Q: The target is a transglycosylase SLT domain-containing protein from Acetobacteraceae.

Target sequence: MAALTLSEIRQLVSKNNRSNILSDEFIICQIWKECGFRPRRNEEGSSATGMMQMTKAAIKDVNASLGQHAKHYTEQDMSDNALNIQCGTLYLDIRIKRAGNDIKAGVNGYGTGNGYVDNILACEACLKKATGGINCLVQIHP

Starting minibinder: DAEYERREFELREQASREGDRLEAVYDAGRISEAESKRRIERIDARLGRKLRALEEEHEREERRRRQ

Computed backbone of the complex, before any changes:
Amino acid sequence: MAALTLSEIRQLVSKNNRSNILSDEFIICQIWKECGFRPRRNEEGSSATGMMQMTKAAIKDVNASLGQHAKHYTEQDMSDNALNIQCGTLYLDIRIKRAGNDIKAGVNGYGTGNGYVDNILACEACLKKATGGINCLVQIHP
Amino acid sequence: DAEYERREFELREQASREGDRLEAVYDAGRISEAESKRRIERIDARLGRKLRALEEEHEREERRRRQ
């Protein structure tokens, strides 16, 4: 399974981040944490798919939030890196809104462990620097 | 698998150290922001090529073990 480069991920995220809340750098760091820039295949007993580990339930929530005239996402779409990121970033906004616009609470429910979001925030700050690169990612492991 | 993961970790650590050295050069005022970003892209590209080569080597070894 070949991992994508940071440059390739930056391009994907820049074109496909649909969050009105979270920066591209935040999303890059979260993708790193979720899959180490390798799109993950479904684990046995899980519907979670692709870079942002989209489930059937998450896709349903995203589609319910879209207007009737908008394109809806399918489970098959989650194998496409661009569509996976679009759907996943829309879902993160839904999670944050449900958590009363508390980013940590909304995003933390997506992942596990103490300090999950704090590590992503530190990575985001590092990537925003003129020198931000792979050195920012090494400290948070998938 | 443990050997593959160790080698992958080492490659990423090498690239991270290159990034740290670059940061020192930038912080010393020796290169522009644009030049810093170009060098980061080169570090990333080199790492990407090494990781792909390592994965291809690992896949060939796995195929031989199955035969």

All structures and binding outcomes here are predicted from models of the complex, not measured.

What do S16A and S36A do to the binder?

A: The predicted effect is positive, and this variant becomes the baseline. Ala16, on the first helix, rests against target Asn135 and Val138 as the serine did. Ala36, on the second, gives up a hydrogen bond to the backbone of target Ala130, while binder Asp20 gains one to target Asn135. Neither replacement can be credited alone.

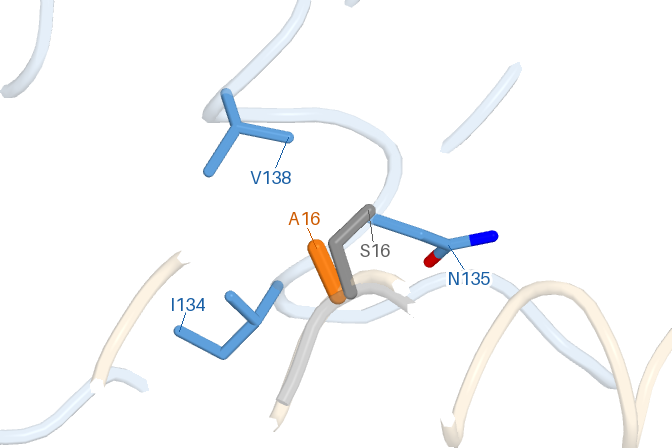
S16A beside target Ile134, Asn135 and Val138, with the old side chain gray, the new one orange and target residues blue. Throughout, dashed lines are the polar contacts of just the one model drawn; the description keeps to bonds found in a majority of the models.

Q: What about E55F?

A: Predicted binding is stronger, so Phe55 is kept. In the baseline, Glu55 on the second helix touches target Ala2, whereas the phenylalanine lies against both Met1 and Ala2. A ring probably suits these nonpolar residues better than a carboxylate does.

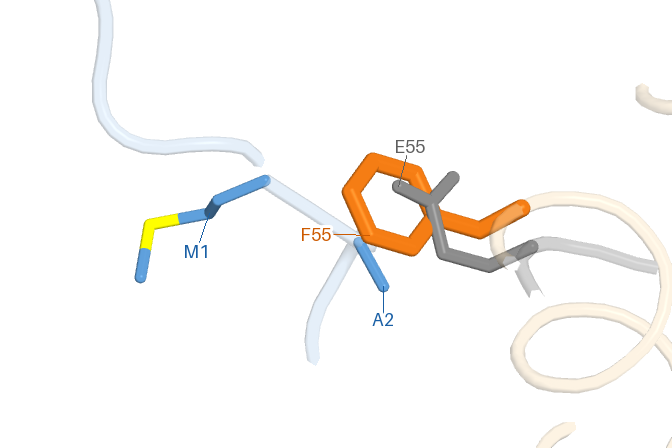
E55F with target Met1 and Ala2.

Q: How do R12L and A36E fare?

A: The pair underperforms in silico and is dropped. Leu12 retains contact with target Trp32, adds Ile134 and removes a positive charge near Arg38, but loses the arginine's hydrogen bond to the Gly36 backbone. Glu36 settles against target Thr131, to which binder Glu23 gains a hydrogen bond. The lost backbone bond or the added acid could be the cost.

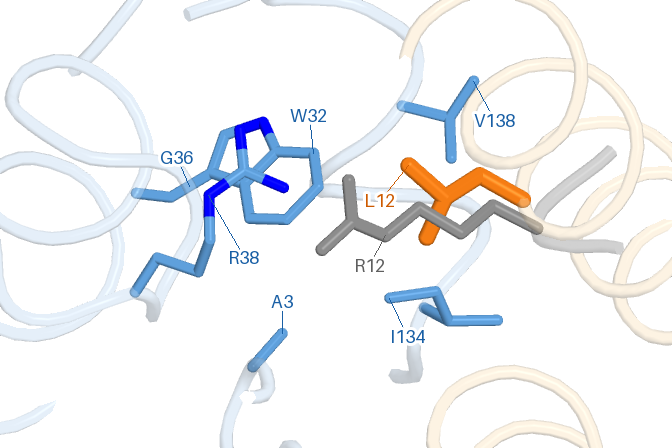
R12L among target Trp32, Gly36, Arg38 and Ile134.

Q: And A16E?

A: It is computed to be highly unfavorable, so Ala16 stays. The glutamate still meets target Asn135 and Val138, but binder Asp20 loses its hydrogen bond to Asn135. This spot appears poorly suited to a long, charged side chain.

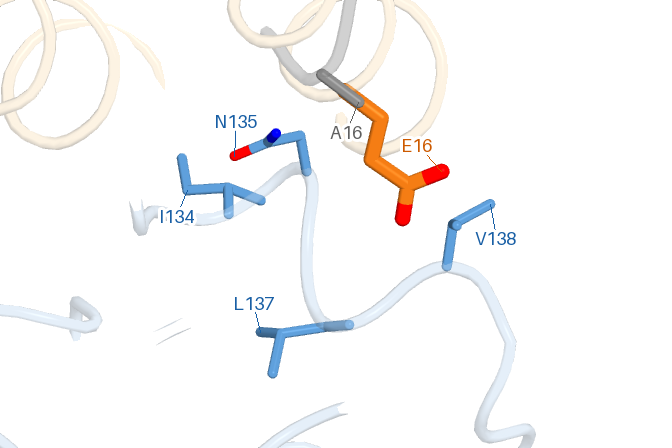
A16E facing target Ile134, Asn135 and Val138.

Q: What happens with D20Y, Y26W and L47M?

A: This variant is expected to be a weaker binder, and the baseline stands. Tyr20 trades the aspartate's hydrogen bond to target Asn135 for bonds to that residue's backbone and to Gln139. Like their predecessors, Trp26 covers target Ala130 and Thr131, and Met47 meets target Ile134. Binder Glu33 loses touch with target Ala130, but the contacts single out no cause.

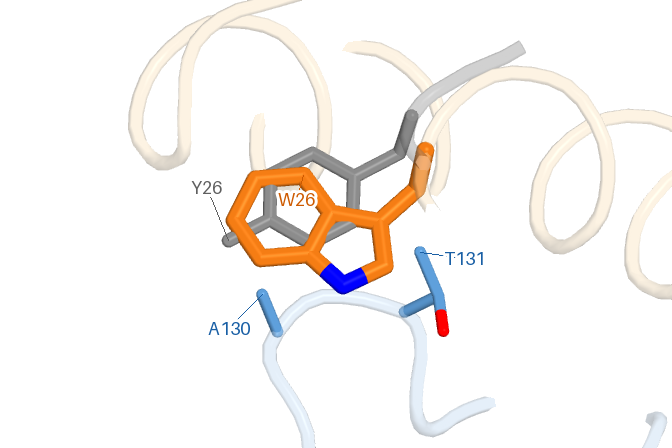
Y26W next to target Ala130 and Thr131.

Q: What does I40T do?

A: Predicted binding is about the same, and Ile40 is retained. Either side chain reaches from the second helix to target Thr131. Changes elsewhere may offset each other: binder Leu22 meets Thr131 and binder Arg52 forms a salt bridge with target Glu8, while binder Arg12 and Glu33 lose their respective links to target Gly36 and Ala130.

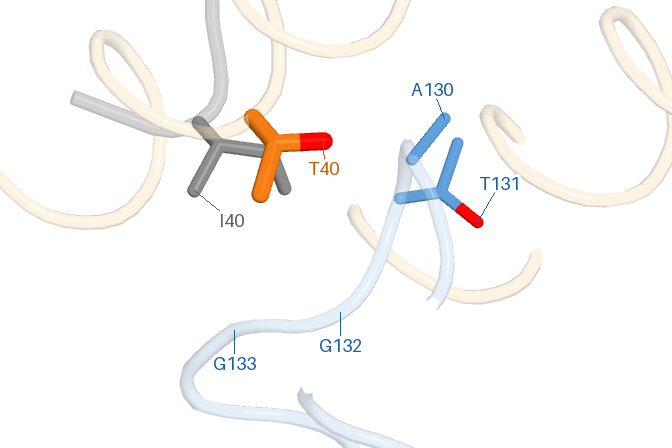
I40T alongside target Ala130 through Gly133.

Q: How about F9W?

A: It outperforms the baseline in silico and is carried forward. Phe9, on the first helix, contacts only target His141, whereas tryptophan spans Trp32, Val138, His141 and Pro142. Binder Ala16 also picks up target Ile134. The larger ring likely buries more of this mostly nonpolar patch.

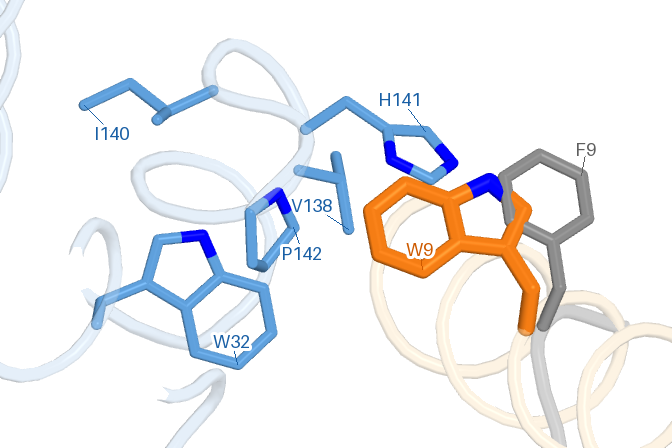
F9W with target Trp32, Val138, His141 and Pro142.

Q: What comes of A16R, L51M and F55M?

A: Predicted binding is much weaker, and none is kept. Arg16 holds on to target Val138 but loses Ile134 and Asn135. Met55 lacks the phenylalanine's steady contact with target Met1 and Ala2, and binder position 51 has no stable partner either way.

Binder Lys37 gains target Ala130, but Trp9, Asp20 and Asp44 lose their links to target Pro142, Asn135 and Thr5, respectively. Earlier variants suggest that both the bulky charge at 16 and the missing ring at 55 contribute.

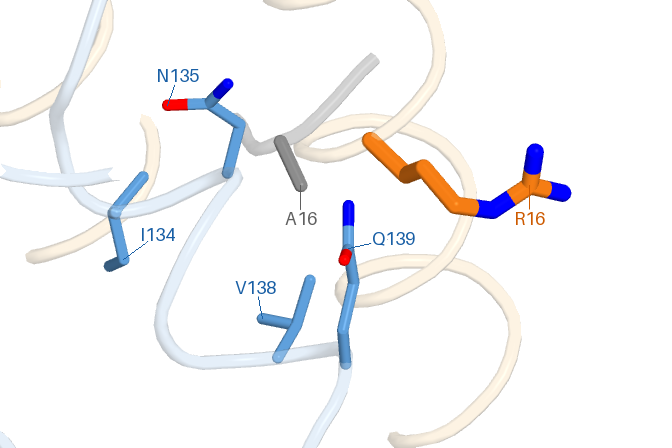
A16R near target Ile134, Asn135, Val138 and Gln139.

Q: What is the effect of G48A?

A: The predicted effect is negative, so Gly48 remains. The glycine, on the second helix, only grazes target Thr5, while alanine presses against it. Binder Asp44 loses its hydrogen bond to Thr5 and its packing against target Leu6, although binder Lys37 gains target Ala130. Even a methyl group may disturb the fit around Asp44.

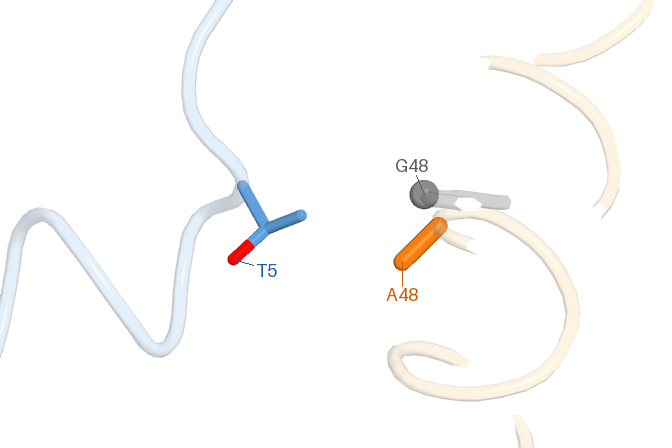
G48A opposite target Thr5.

Q: And E13L, D20N and I40M together?

A: The combination is computed to be favorable and becomes the baseline. Leu13 reaches target Val138, where Glu13 had no consistent contact. Met40 keeps target Thr131 and adds Gly133, while Asn20 merely brushes target Asn135, without the aspartate's hydrogen bond.

Binder Arg12 and Lys37 gain target Ile134 and Ala130, respectively, and binder Asp44 loses its bond to target Thr5. Extra packing plausibly outweighs the lost hydrogen bonds, though each replacement's share is unknown.

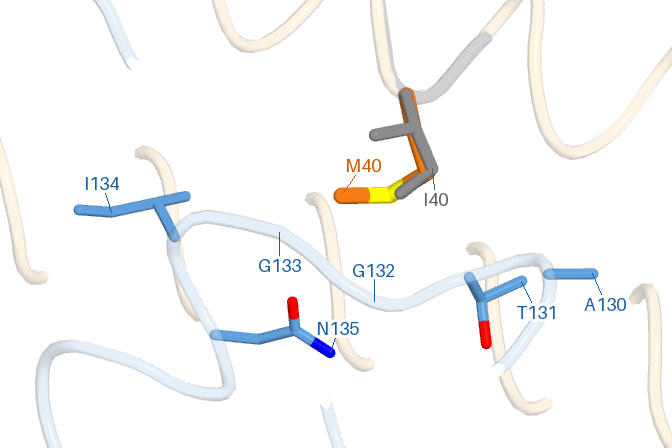
I40M along target Ala130 through Asn135.

Q: Where do G19N, I43V and R52W lead?

A: The variant is expected to be a far weaker binder and is set aside. Asn19 and Trp52 turn glancing contacts with target Asn135 and Ala2 into fuller ones, while Val43 loses the isoleucine's light touch on target Ile134. Hydrogen bonds appear to target Asn135, Thr131 and Thr5, but binder Arg12, Lys37 and Met40 lose the packing they had just gained. Added bulk may be shifting the helices.

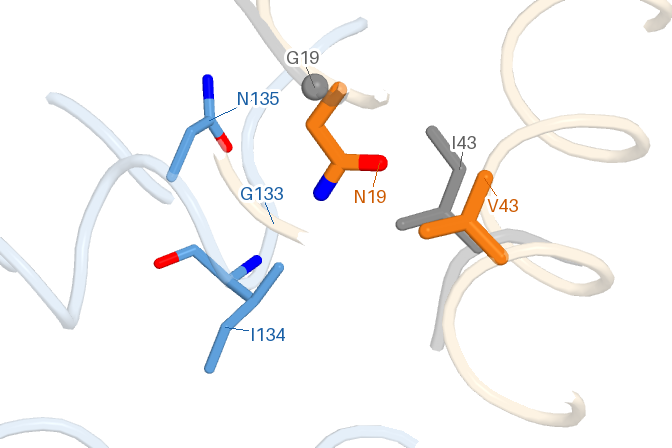
G19N and I43V around target Gly133, Ile134 and Asn135.

Q: What about E8R and L22F?

A: The predicted effect is roughly neutral, and the baseline is unchanged. Binder Glu8 forms a salt bridge with target Arg38, whereas Arg8 puts a like charge there. Binder Arg12, however, is no longer close to Arg38, which may compensate. Phe22 skims target Thr131 just as the leucine does, and binder Met40 loses target Gly133.

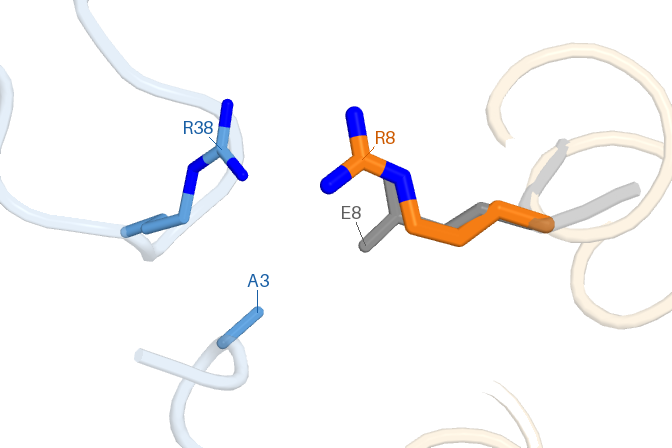
E8R with target Ala3 and Arg38.

Q: How does A36G compare?

A: It performs about equally in silico, so Ala36 stays. Both residues make only faint contact with target Ala130 and Thr131, suggesting that the methyl group adds little. Binder Leu22 takes over from Glu23 in leaning on Thr131.

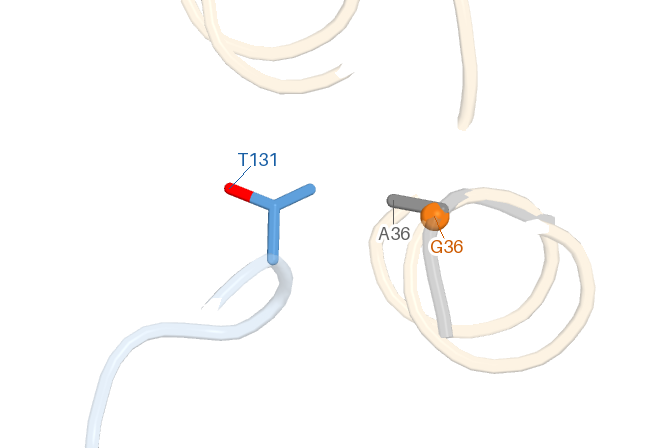
A36G beside target Thr131.

Q: What do W9R, A36L and F55A give?

A: The predicted effect is strongly negative, and all are discarded. Arg9 loses the tryptophan's whole patch on the target, including a hydrogen bond to His141. Ala55 keeps target Ala2 but not Met1, and binder Arg12 and Ala16 part from target Ile134. Leu36 sits more fully on target Ala130 and Thr131, and hydrogen bonds form to Thr131 and Thr5, but losing the aromatic rings probably matters more.

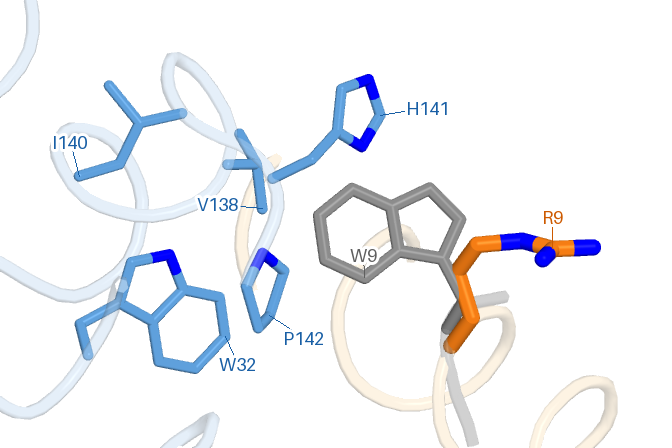
W9R facing target Trp32, Val138, His141 and Pro142.

Q: And E23L with M40Y?

A: This pair underperforms by a wide margin in silico and is not adopted. Leu23 still touches target Thr131 but cannot make the glutamate's salt bridge to Lys129. Tyr40 keeps target Gly133 and loses Thr131. Binder Arg12 leaves target Ile134, though hydrogen bonds to target Asn135 and Thr5 return. The missing salt bridge, the stiff ring at 40 or both could be responsible.

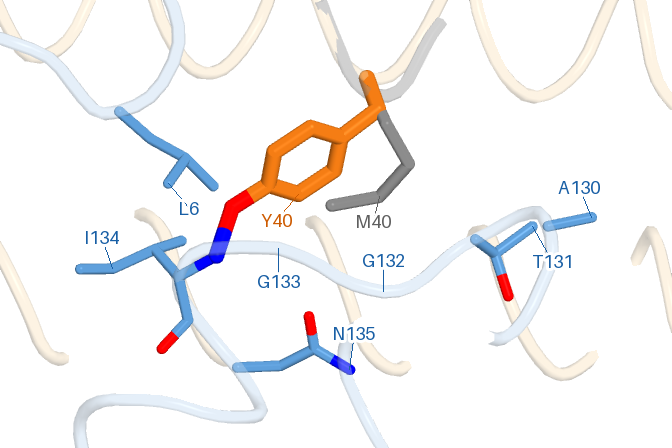
M40Y near target Leu6 and Ala130 through Asn135.

Q: What happens with G48Y?

A: It is computed to be very unfavorable, and Gly48 is kept. Tyrosine lies against target Thr5, which glycine hardly reaches, and binder Asp44 again loses its packing against target Leu6. Together with G48A, this suggests a tight space where the penalty grows with side-chain size.

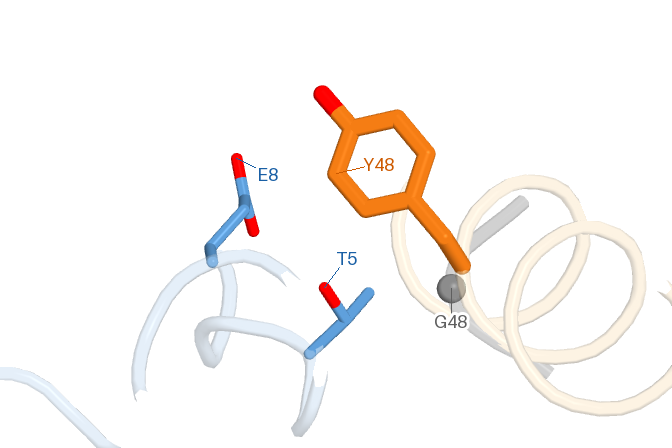
G48Y with target Thr5 and Glu8.

Q: Which design comes out best overall?

A: The one carrying F9W, E13L, S16A, D20N, S36A, I40M and E55F. Its predicted binding is far stronger than that of the starting design, and its interface is modeled with confidence.

Final sequence: DAEYERREWELRLQAAREGNRLEAVYDAGRISEAEAKRRMERIDARLGRKLRALFEEHEREERRRRQ

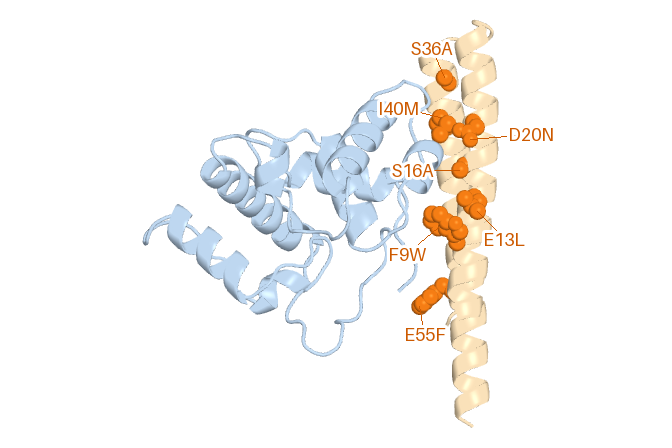
The whole final complex, with the target pale blue, the binder pale orange and side chains that differ from the start as orange spheres.

Q: What does this target want from a binder?

A: The predictions most clearly favor aromatic rings at binder positions 9 and 55: tryptophan over target Trp32, Val138, His141 and Pro142, and phenylalanine on target Met1 and Ala2. They also favor a small Ala16 against target Ile134, Asn135 and Val138, Leu13 on target Val138, and a flexible Met40 along target Thr131 and Gly133, though these come from combined replacements.

Polar contacts surround this packing. Binder Glu23 pairs with target Lys129, and binder Arg12 bonds to the backbone of target Gly36; combinations that remove either are predicted to bind more weakly. Binder Asp44, never replaced, bonds to the backbone of target Leu6 and Ser7. Binder positions 8 and 22 appear more tolerant, and either alanine or glycine serves at 36.

The predictions disfavor long, charged residues at 16 and anything larger than glycine at 48. They also argue against giving up nonpolar packing for extra hydrogen bonds, since several variants that make this trade are expected to bind much more weakly.